# Editing a nanobody against a C40 family peptidase

The target is a C40 family peptidase from Pseudemcibacter aquimaris, possibly one domain of it: MQNRDDIIMAARSWLGRPWRHQGRSSTGIDCAGLVVLVARSLGLADHDVSGYRRTPHAGRFVAAFREAMEEIRIADLKTGDVILFADGTSPCHVAFYAAGEDQPRIIHAHALRRKVVEEIYTADWQKKAIHAFRFYGVAD

The starting nanobody, numbered sequentially like the target, is: EVQLVESGGGLVQAGGSLRLSCVASGITFSTELMAWYRQPPGNERDWVATILGENTNYADSVKGRFTVSRDNAKNTLYLQMNSLEPEDTATYYCWDVERDIWGQGTLVTVSS

A model of the two together, with the target as the first chain:
Amino acid sequence: MQNRDDIIMAARSWLGRPWRHQGRSSTGIDCAGLVVLVARSLGLADHDVSGYRRTPHAGRFVAAFREAMEEIRIADLKTGDVILFADGTSPCHVAFYAAGEDQPRIIHAHALRRKVVEEIYTADWQKKAIHAFRFYGVAD
Amino acid sequence: EVQLVESGGGLVQAGGSLRLSCVASGITFSTELMAWYRQPPGNERDWVATILGENTNYADSVKGRFTVSRDNAKNTLYLQMNSLEPEDTATYYCWDVERDIWGQGTLVTVSS
């Protein structure tokens, strides 16, 4: 059983790493890849993430997360949860949520920066948040 | 084509140690993200440990007893298992997480 801090520690181990491409996808799929790889690396993937892999070309981003994860209210976000954003230049974008000491933070593969970054979960990001998801089998 | 082959399993008494190896054959295995899983008899696979670059993570049940490491020059992933308990009895698998390739497993039996 994984705790919430383990999820964020795994996500942070990706910081600064570029996303590899061959047969490149949209920026939304790159950010989803971070979620897939973190989930797989922690044993959270064997039921949820494989379904996502089978339909990357279907373009059903929200449906894939709903199939793989528990949908929660954005108001109920906790460290280790995943936020889905509406991005005007990309159909969907996702990030990990981490409670910060002063302000909450997000960790995500950033298309324009072409690497994994961590930044403050600003009011501008919060306005774009449309769905939130939680991994099954996570302990507090 | 990448194939992963685990070795080093066997029968060991409780309190003993074993070192498992996972050798990649083919051009390359992932030098970034590799994992160890285990499948106890009659159960599903359980996560054991992950290595990402130099960063490691462990399941709570093995922390302090198991150490994952790798030798990229030899395309080999290791799992050093100390203070083994009967509950550690399982088939141990290595996983190239990025390529989604599993080895065939090596059996570890810990007797009391």

All structures and binding changes here come from a prediction model's assessment of each interface, not from measurement.

1. With tyrosine in place of Leu52 (CDR2) and lysine in place of Val97 (CDR3), the binder is predicted to grip the target less tightly. Leu52 rests on the target's Ser13 and Trp14, and Val97 on its Arg40. The variant has no reliable placement, though lysine may be repelled by that arginine. The starting design remains the current lead.

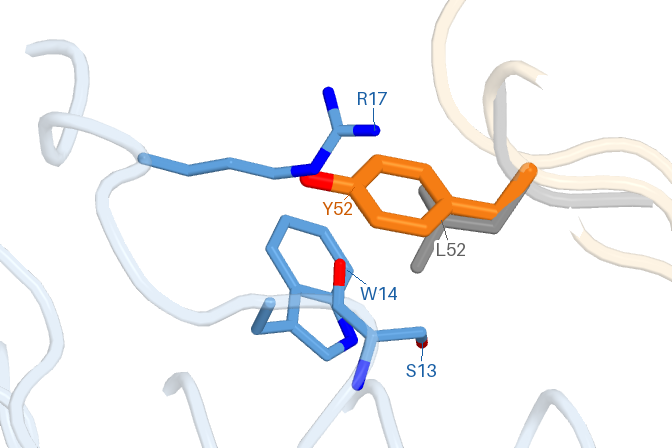
Tyrosine (new, orange) in place of Leu52 (old, gray), overlaid on the earlier pose near target Ser13, Trp14 and Arg17 (blue). In every panel, a dashed line is a polar contact in that particular model; the text goes by what most predictions agree on, which may be fewer bonds.

2. The variant with phenylalanine in place of Gly53 and glutamine in place of Glu98 should bind far more tightly than the current lead. Neither old residue has a steady contact. In a shifted pose, Gln98 hydrogen-bonds to the target's Ser13, Arg17 and Ser26 and lies against Trp14, while Phe53 finds no consistent partner. An amide both donates and accepts hydrogen bonds, which may suit this polar patch, although neither edit is tested alone. Both are carried forward.

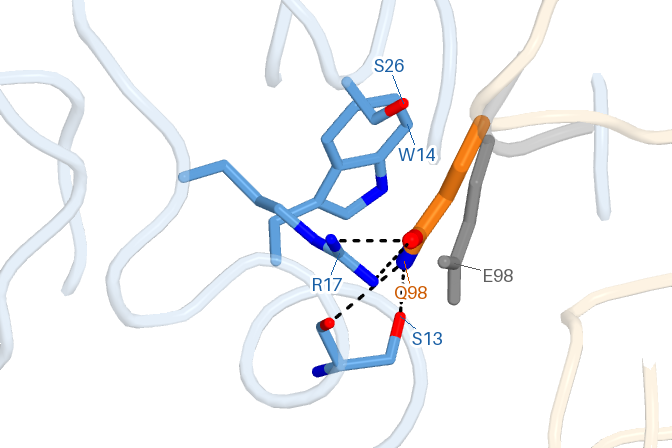
Glutamine in place of Glu98 near target Ser13, Trp14, Arg17 and Ser26, with the old binder overlaid on the new pose.

3. The model says that isoleucine in place of Thr50, with phenylalanine in place of Trp95, greatly weakens the interface. Thr50 hydrogen-bonds to the backbone of target Ser41, and Trp95 covers target Leu37 and Arg40. The variant cannot be placed with confidence, perhaps because it gives up both a hydroxyl and ring surface. The edits are dropped.

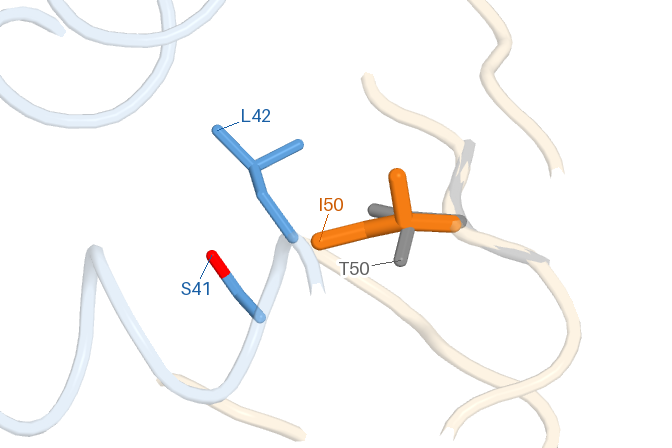
Isoleucine in place of Thr50, overlaid on the earlier pose near target Ser41 and Leu42.

4. The form with glutamate in place of Ser30 (CDR1) and glycine in place of Glu54 is predicted to grip about as tightly as the current lead. Neither old residue holds the target steadily, Glu30 only grazes its Arg17, and Gly54 stays unengaged. These positions appear peripheral, and the current lead stands.

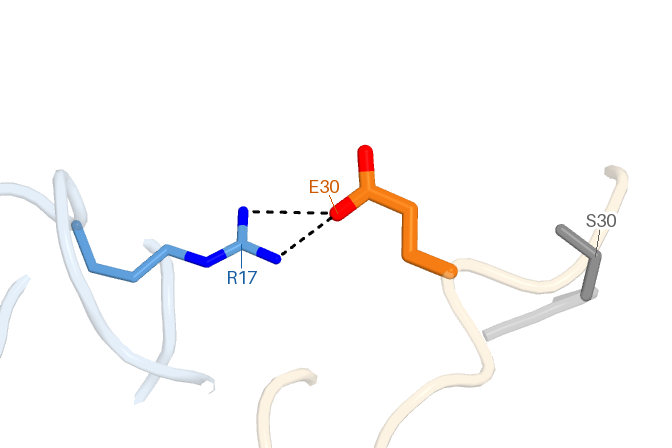
Glutamate in place of Ser30 near target Arg17, with the old binder overlaid on the new pose.

5. With isoleucine in place of Leu52, leucine in place of Val97 and asparagine in place of Asp100, the variant should bind far less tightly. The pose shifts, taking position 52 from the target's Met9 and Ser13 to its Trp14 and Ser41. Leu97 and Asn100 reach target Arg40, but the binder's Asn55 loses its hydrogen bond to target Asp6. The contacts single out no cause, and the design is set aside.

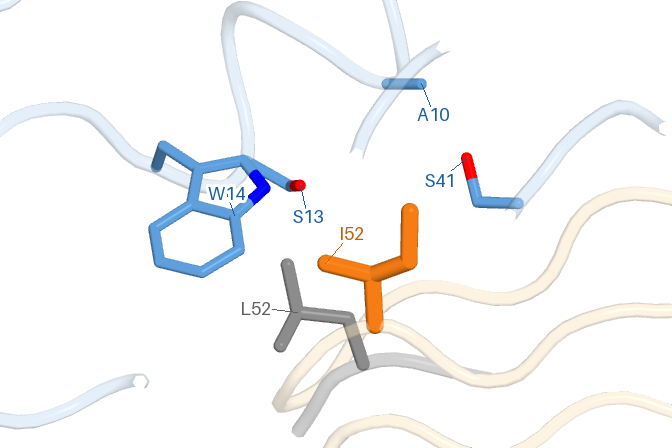
Isoleucine in place of Leu52 near target Trp14 and Ser41, with the old binder overlaid on the new pose.

6. Alanine in place of Leu33, leucine in place of Asn55 and threonine in place of Arg99 greatly weaken the modelled interface. Ala33 loses touch with target Ser41, and Leu55 keeps target Met9 but cannot hydrogen-bond to Asp6. Position 99 has little contact to lose. As the pose moves, the binder's framework residues Tyr37 and Trp47 lose hydrogen bonds to the target backbone, which may add to the cost. No edit is kept.

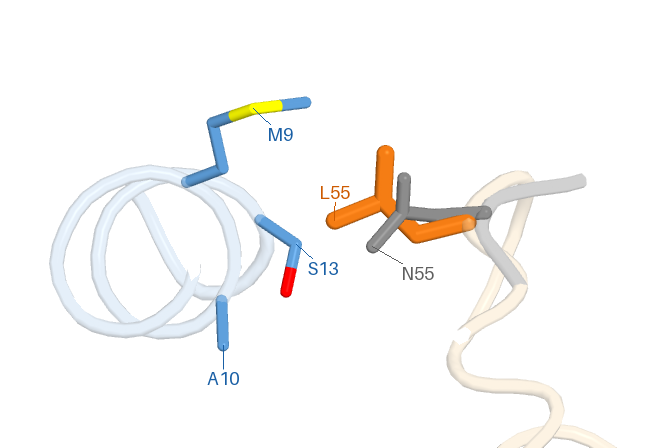
Leucine in place of Asn55 near target Met9 and Ser13, with the old binder overlaid on the new pose.

7. The form with isoleucine in place of Leu33, glutamine in place of Leu52 and histidine in place of Asn55 is expected to grip far less tightly. Position 33 leaves target Ser41 for Ala10 and Ser13. Gln52 hydrogen-bonds to the backbone of target Met9, but His55 lacks the bond to target Asp6. A polar residue at 52 may be a poor trade for hydrophobic packing. The current lead is unchanged.

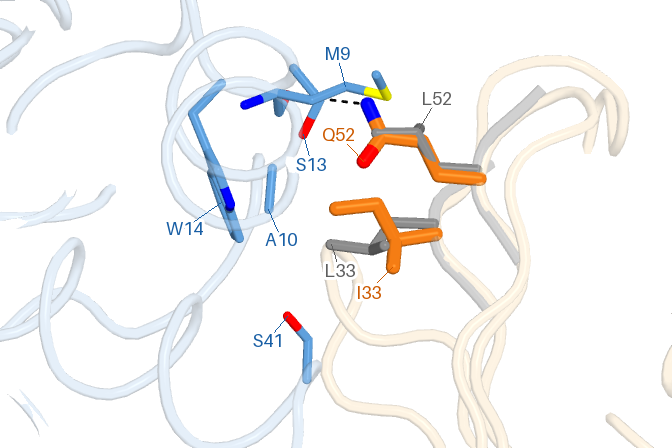
Glutamine in place of Leu52 and isoleucine in place of Leu33, near target Met9, Ala10, Ser13 and Ser41.

8. The variant with tyrosine in place of Asn57 and leucine in place of Val97 should bind more tightly than the current lead. Position 57 gives up a hydrogen bond to target Asp6, but its ring lies across Asp6, Ala10 and Leu42. Leu97 keeps target Ser41 and adds Arg40, using both side chain and backbone. The pose shifts, and Asn55 also releases target Asp6, so broader packing seems to outweigh those bonds. This becomes the current lead.

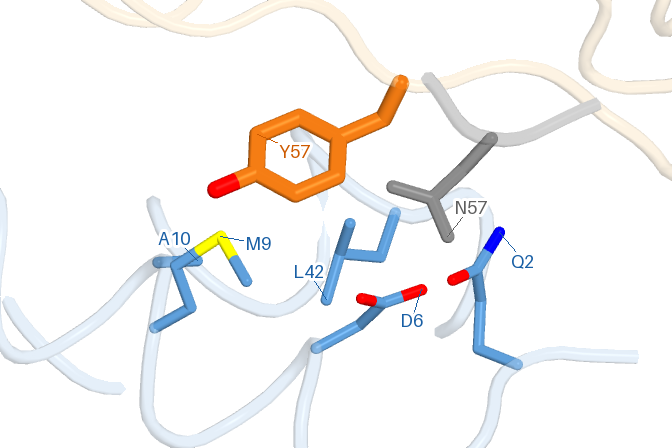
Tyrosine in place of Asn57 near target Asp6, Ala10 and Leu42.

9. The model says that tyrosine in place of Asn55, with asparagine in place of Leu97, sharply weakens the interface. Tyr55 gains packing on target Met9 and Ser13, but Asn97 only brushes the target where leucine held Arg40 and Ser41. The binder's Tyr37 and Gln98 also lose hydrogen bonds. Reduced packing at 97 is a plausible cause, and both edits are discarded.

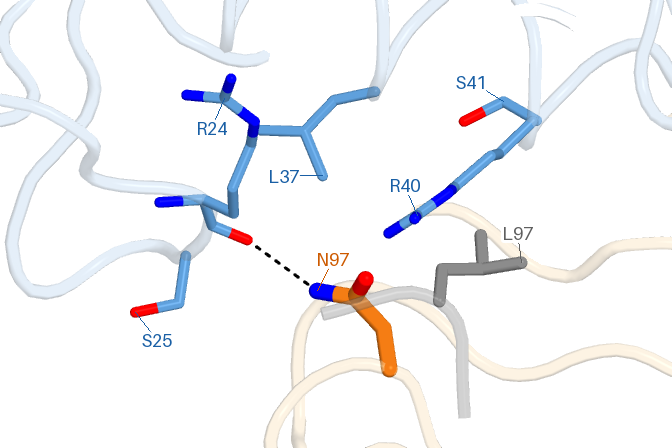
Asparagine in place of Leu97 near target Leu37, Arg40 and Ser41.

10. With tryptophan in place of Leu52 and phenylalanine in place of Tyr57, the binder is predicted to grip less tightly. Trp52 extends beyond target Ala10 and Trp14 to Leu37, Val38 and Ser41, while Phe57 leaves target Asp6 for Met9 and Ser41. However, the binder's Tyr37 loses its bond to target Arg40, and Leu97 leaves target Ser41. The larger ring may disturb the fit nearby, and the current lead stays.

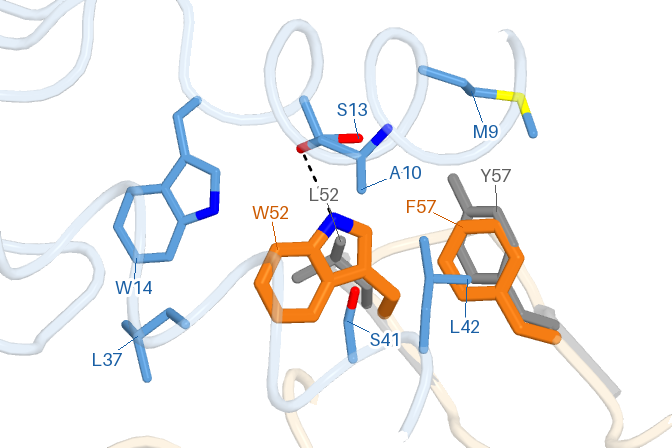
Tryptophan in place of Leu52 and phenylalanine in place of Tyr57, near target Ala10, Trp14, Ser41 and Leu42.

11. The variant with glycine in place of Thr50, glutamate in place of Tyr57 and glycine in place of Asp100 should bind far less tightly. No dependable pose emerges. The edits remove the threonine's bond to target Ser41 and the aspartate's salt bridges to target Arg40 and Arg53, and put an acid near target Asp6. Any of these could matter, and none is retained.

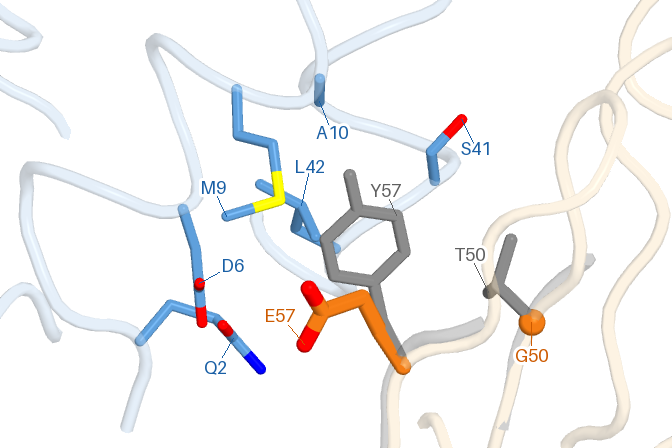
Glutamate in place of Tyr57 and glycine in place of Thr50, overlaid on the earlier pose near target Asp6, Ser41 and Leu42.

12. Isoleucine in place of Leu52, leucine in place of Tyr57 and asparagine in place of Gln98 strengthen the modelled interface. Ile52 keeps target Ala10 and exchanges Trp14 for Ser13, while Leu57 fits against target Asp6, Met9 and Leu42. The shorter amide at 98 bonds to the side chain of target Ser26 as well as its backbone. Asn55 gains a bond to target Ser13, although Leu97 and Asp100 lose packing on target Arg40. Ile52 also appears in design 5, so its value may depend on its neighbors. All three edits enter the current lead.

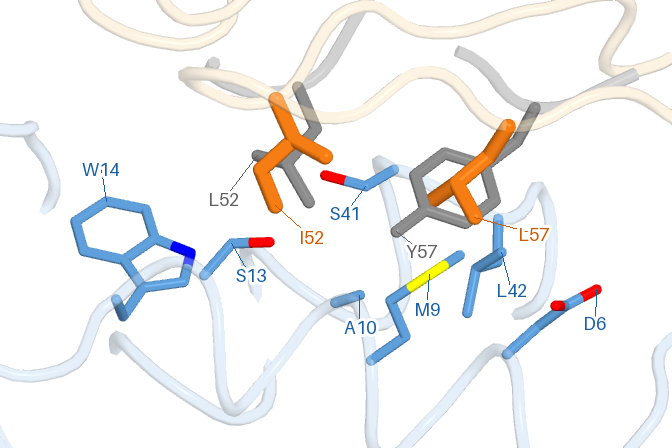
Leucine in place of Tyr57 and isoleucine in place of Leu52, near target Asp6, Met9, Ala10, Ser13 and Leu42.

13. The form with lysine in place of Glu32 and isoleucine in place of Leu57 is predicted to grip far less tightly. Its position on the target is uncertain. Glu32 forms a salt bridge with target Arg17, so reversing its charge is the likelier problem, though altered branching beside target Met9 and Leu42 may contribute. The current lead is retained.

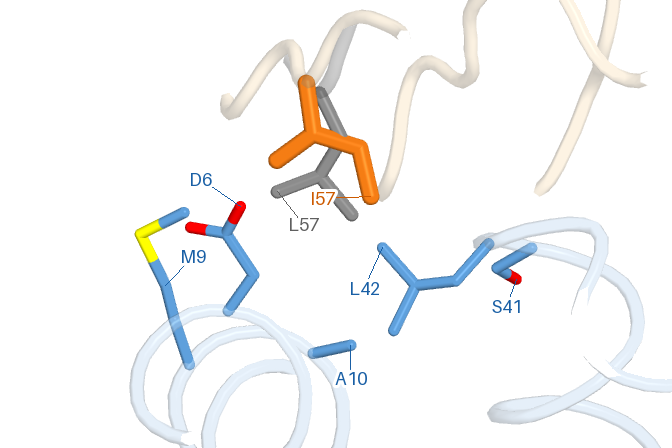
Isoleucine in place of Leu57, overlaid on the earlier pose near target Asp6, Met9 and Leu42.

14. With serine in place of Phe53 and arginine in place of Tyr58, the variant should bind far less tightly. In the current lead, Phe53 now nestles among target Ser13, Trp14, Arg17 and Ser26. Serine holds none of them, and hydrogen bonds from the binder's Asn55 and Asn98 also disappear. Position 58 has no steady contact in either form, which points to the missing ring. Neither edit is kept.

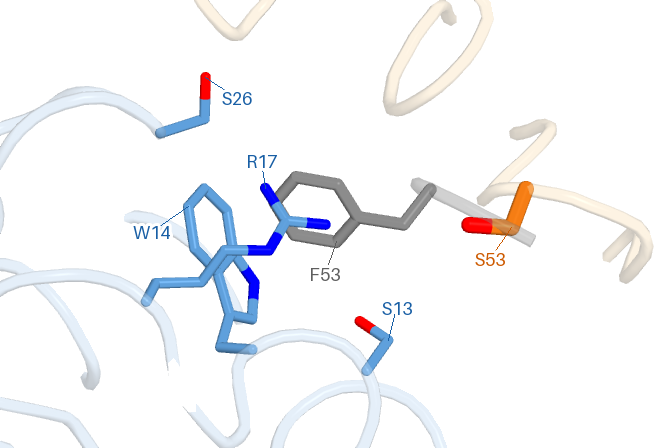
Serine in place of Phe53 near target Ser13, Trp14, Arg17 and Ser26.

15. The model says that leucine in place of Phe53, serine in place of Asn55 and threonine in place of Leu97 greatly weaken the interface. No trustworthy pose results. Each side chain shrinks, possibly loosening the hold on target Trp14, Ser13 and Ser41, respectively. The design is abandoned.

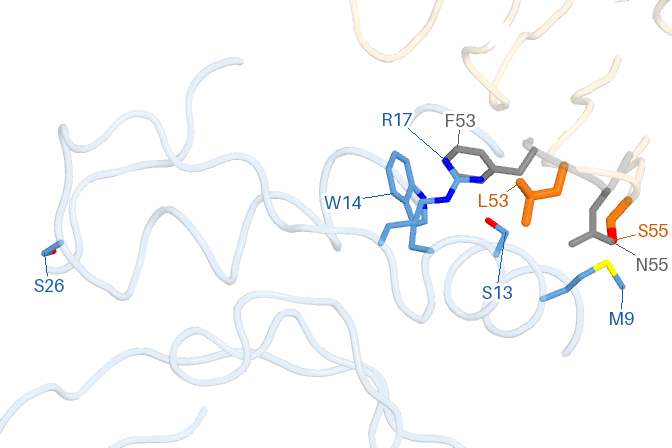
Leucine in place of Phe53 and serine in place of Asn55, near target Ser13, Trp14 and Arg17.

16. The form with aspartate in place of Phe53 and tyrosine in place of Asn98 is expected to grip far less tightly. Asp53 finds no steady partner, even though target Arg17 borders the old ring's site. In a shifted pose, Tyr98 lies on target Trp14 and Arg17 without the asparagine's bonds to Ser26. That packing apparently cannot offset the losses, and the current lead remains.

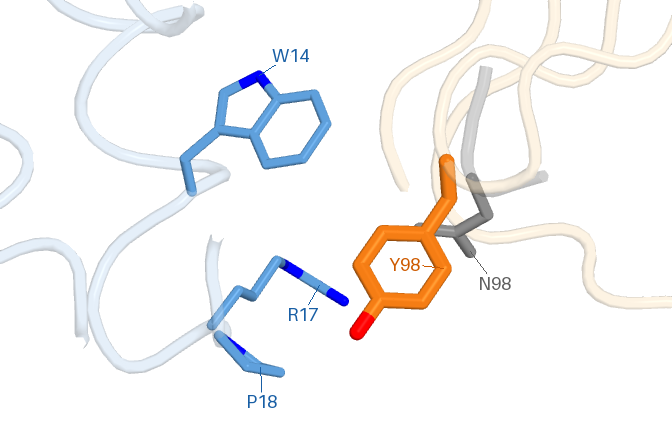
Tyrosine in place of Asn98 near target Trp14 and Arg17, with the old binder overlaid on the new pose.

17. The variant with aspartate in place of Phe53, asparagine in place of Leu57 and glutamine in place of Leu97 should bind far less tightly. It has no convincing placement. Polar groups replace the hydrophobic side chains against target Trp14, Leu42 and Ser41, probably stripping away too much packing. These edits are dropped.

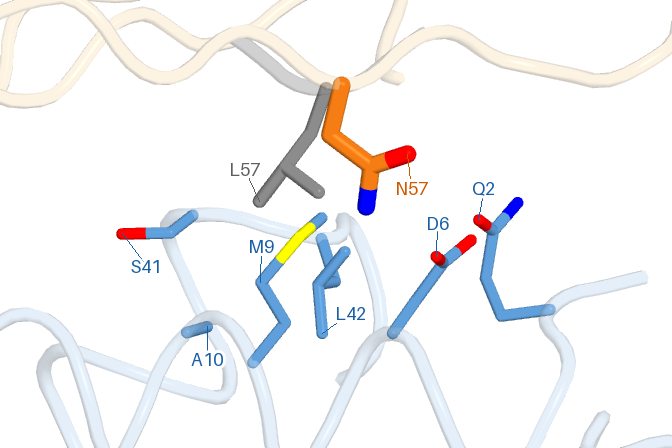
Asparagine in place of Leu57, overlaid on the earlier pose near target Asp6, Met9 and Leu42.

18. Isoleucine in place of Phe53, with tyrosine in place of Leu97, greatly weakens the modelled interface. Ile53 retains only target Arg17. Tyr97 leaves target Ser41 for Leu37 and Arg40 and bonds to the backbone of Arg24, while the binder's Asn98 loses its bonds to target Ser26. Hydrophobicity alone seems insufficient at 53, though tyrosine may share the blame. The current lead stands.

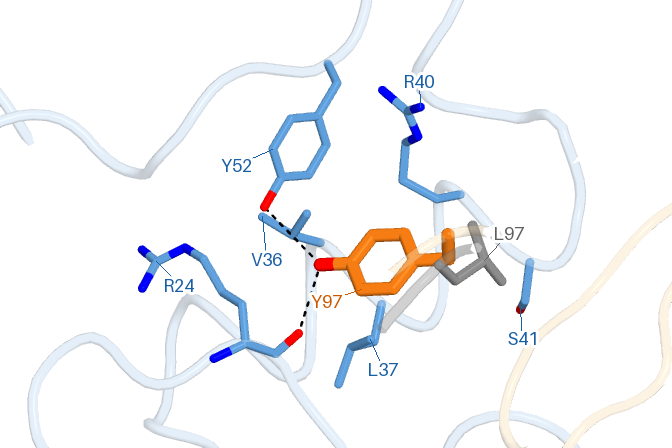
Tyrosine in place of Leu97 near target Arg24, Leu37, Arg40 and Ser41.

Design 12 is the best overall, with a confidently modelled interface and far tighter predicted binding than the start. It carries Ile52, Phe53, Leu57, Leu97 and Asn98: EVQLVESGGGLVQAGGSLRLSCVASGITFSTELMAWYRQPPGNERDWVATIIFENTLYADSVKGRFTVSRDNAKNTLYLQMNSLEPEDTATYYCWDLNRDIWGQGTLVTVSS

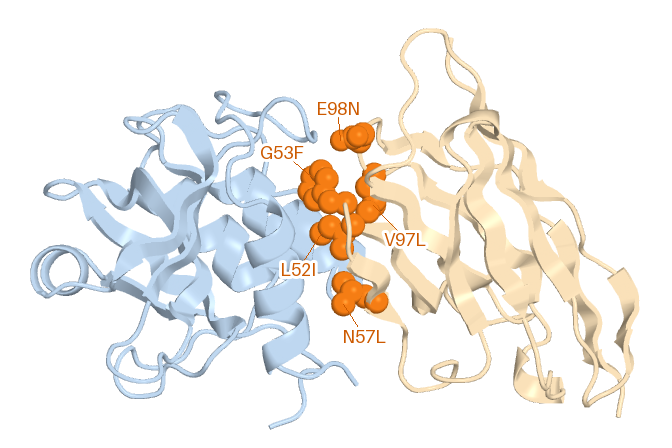
The final complex, with the target pale blue, the binder pale orange and side chains that differ from the start as orange spheres.

Because edits come in groups, individual preferences remain inferences. The predictions favor hydrophobic packing from CDR2: a phenyl ring at 53 against target Trp14 and Arg17, an aliphatic residue at 52 against target Ala10 and Ser13, and leucine at 57 against target Met9 and Leu42. Around target Arg40 and Ser41, they favor Trp95 and Leu97, with Tyr37, Trp47 and Thr50 bonding to the target backbone. Leu33 packs against target Trp14 and Ser26.

The favored polar groups have specific partners: an acid at 32 for target Arg17, asparagine at 55 for target Ser13, and a small amide at 98 for target Ser26. The predictions weigh against combinations that put large aromatics at 52, smaller side chains at 53, polar residues at 97 or a positive charge at 32, or that remove Thr50 or Asp100.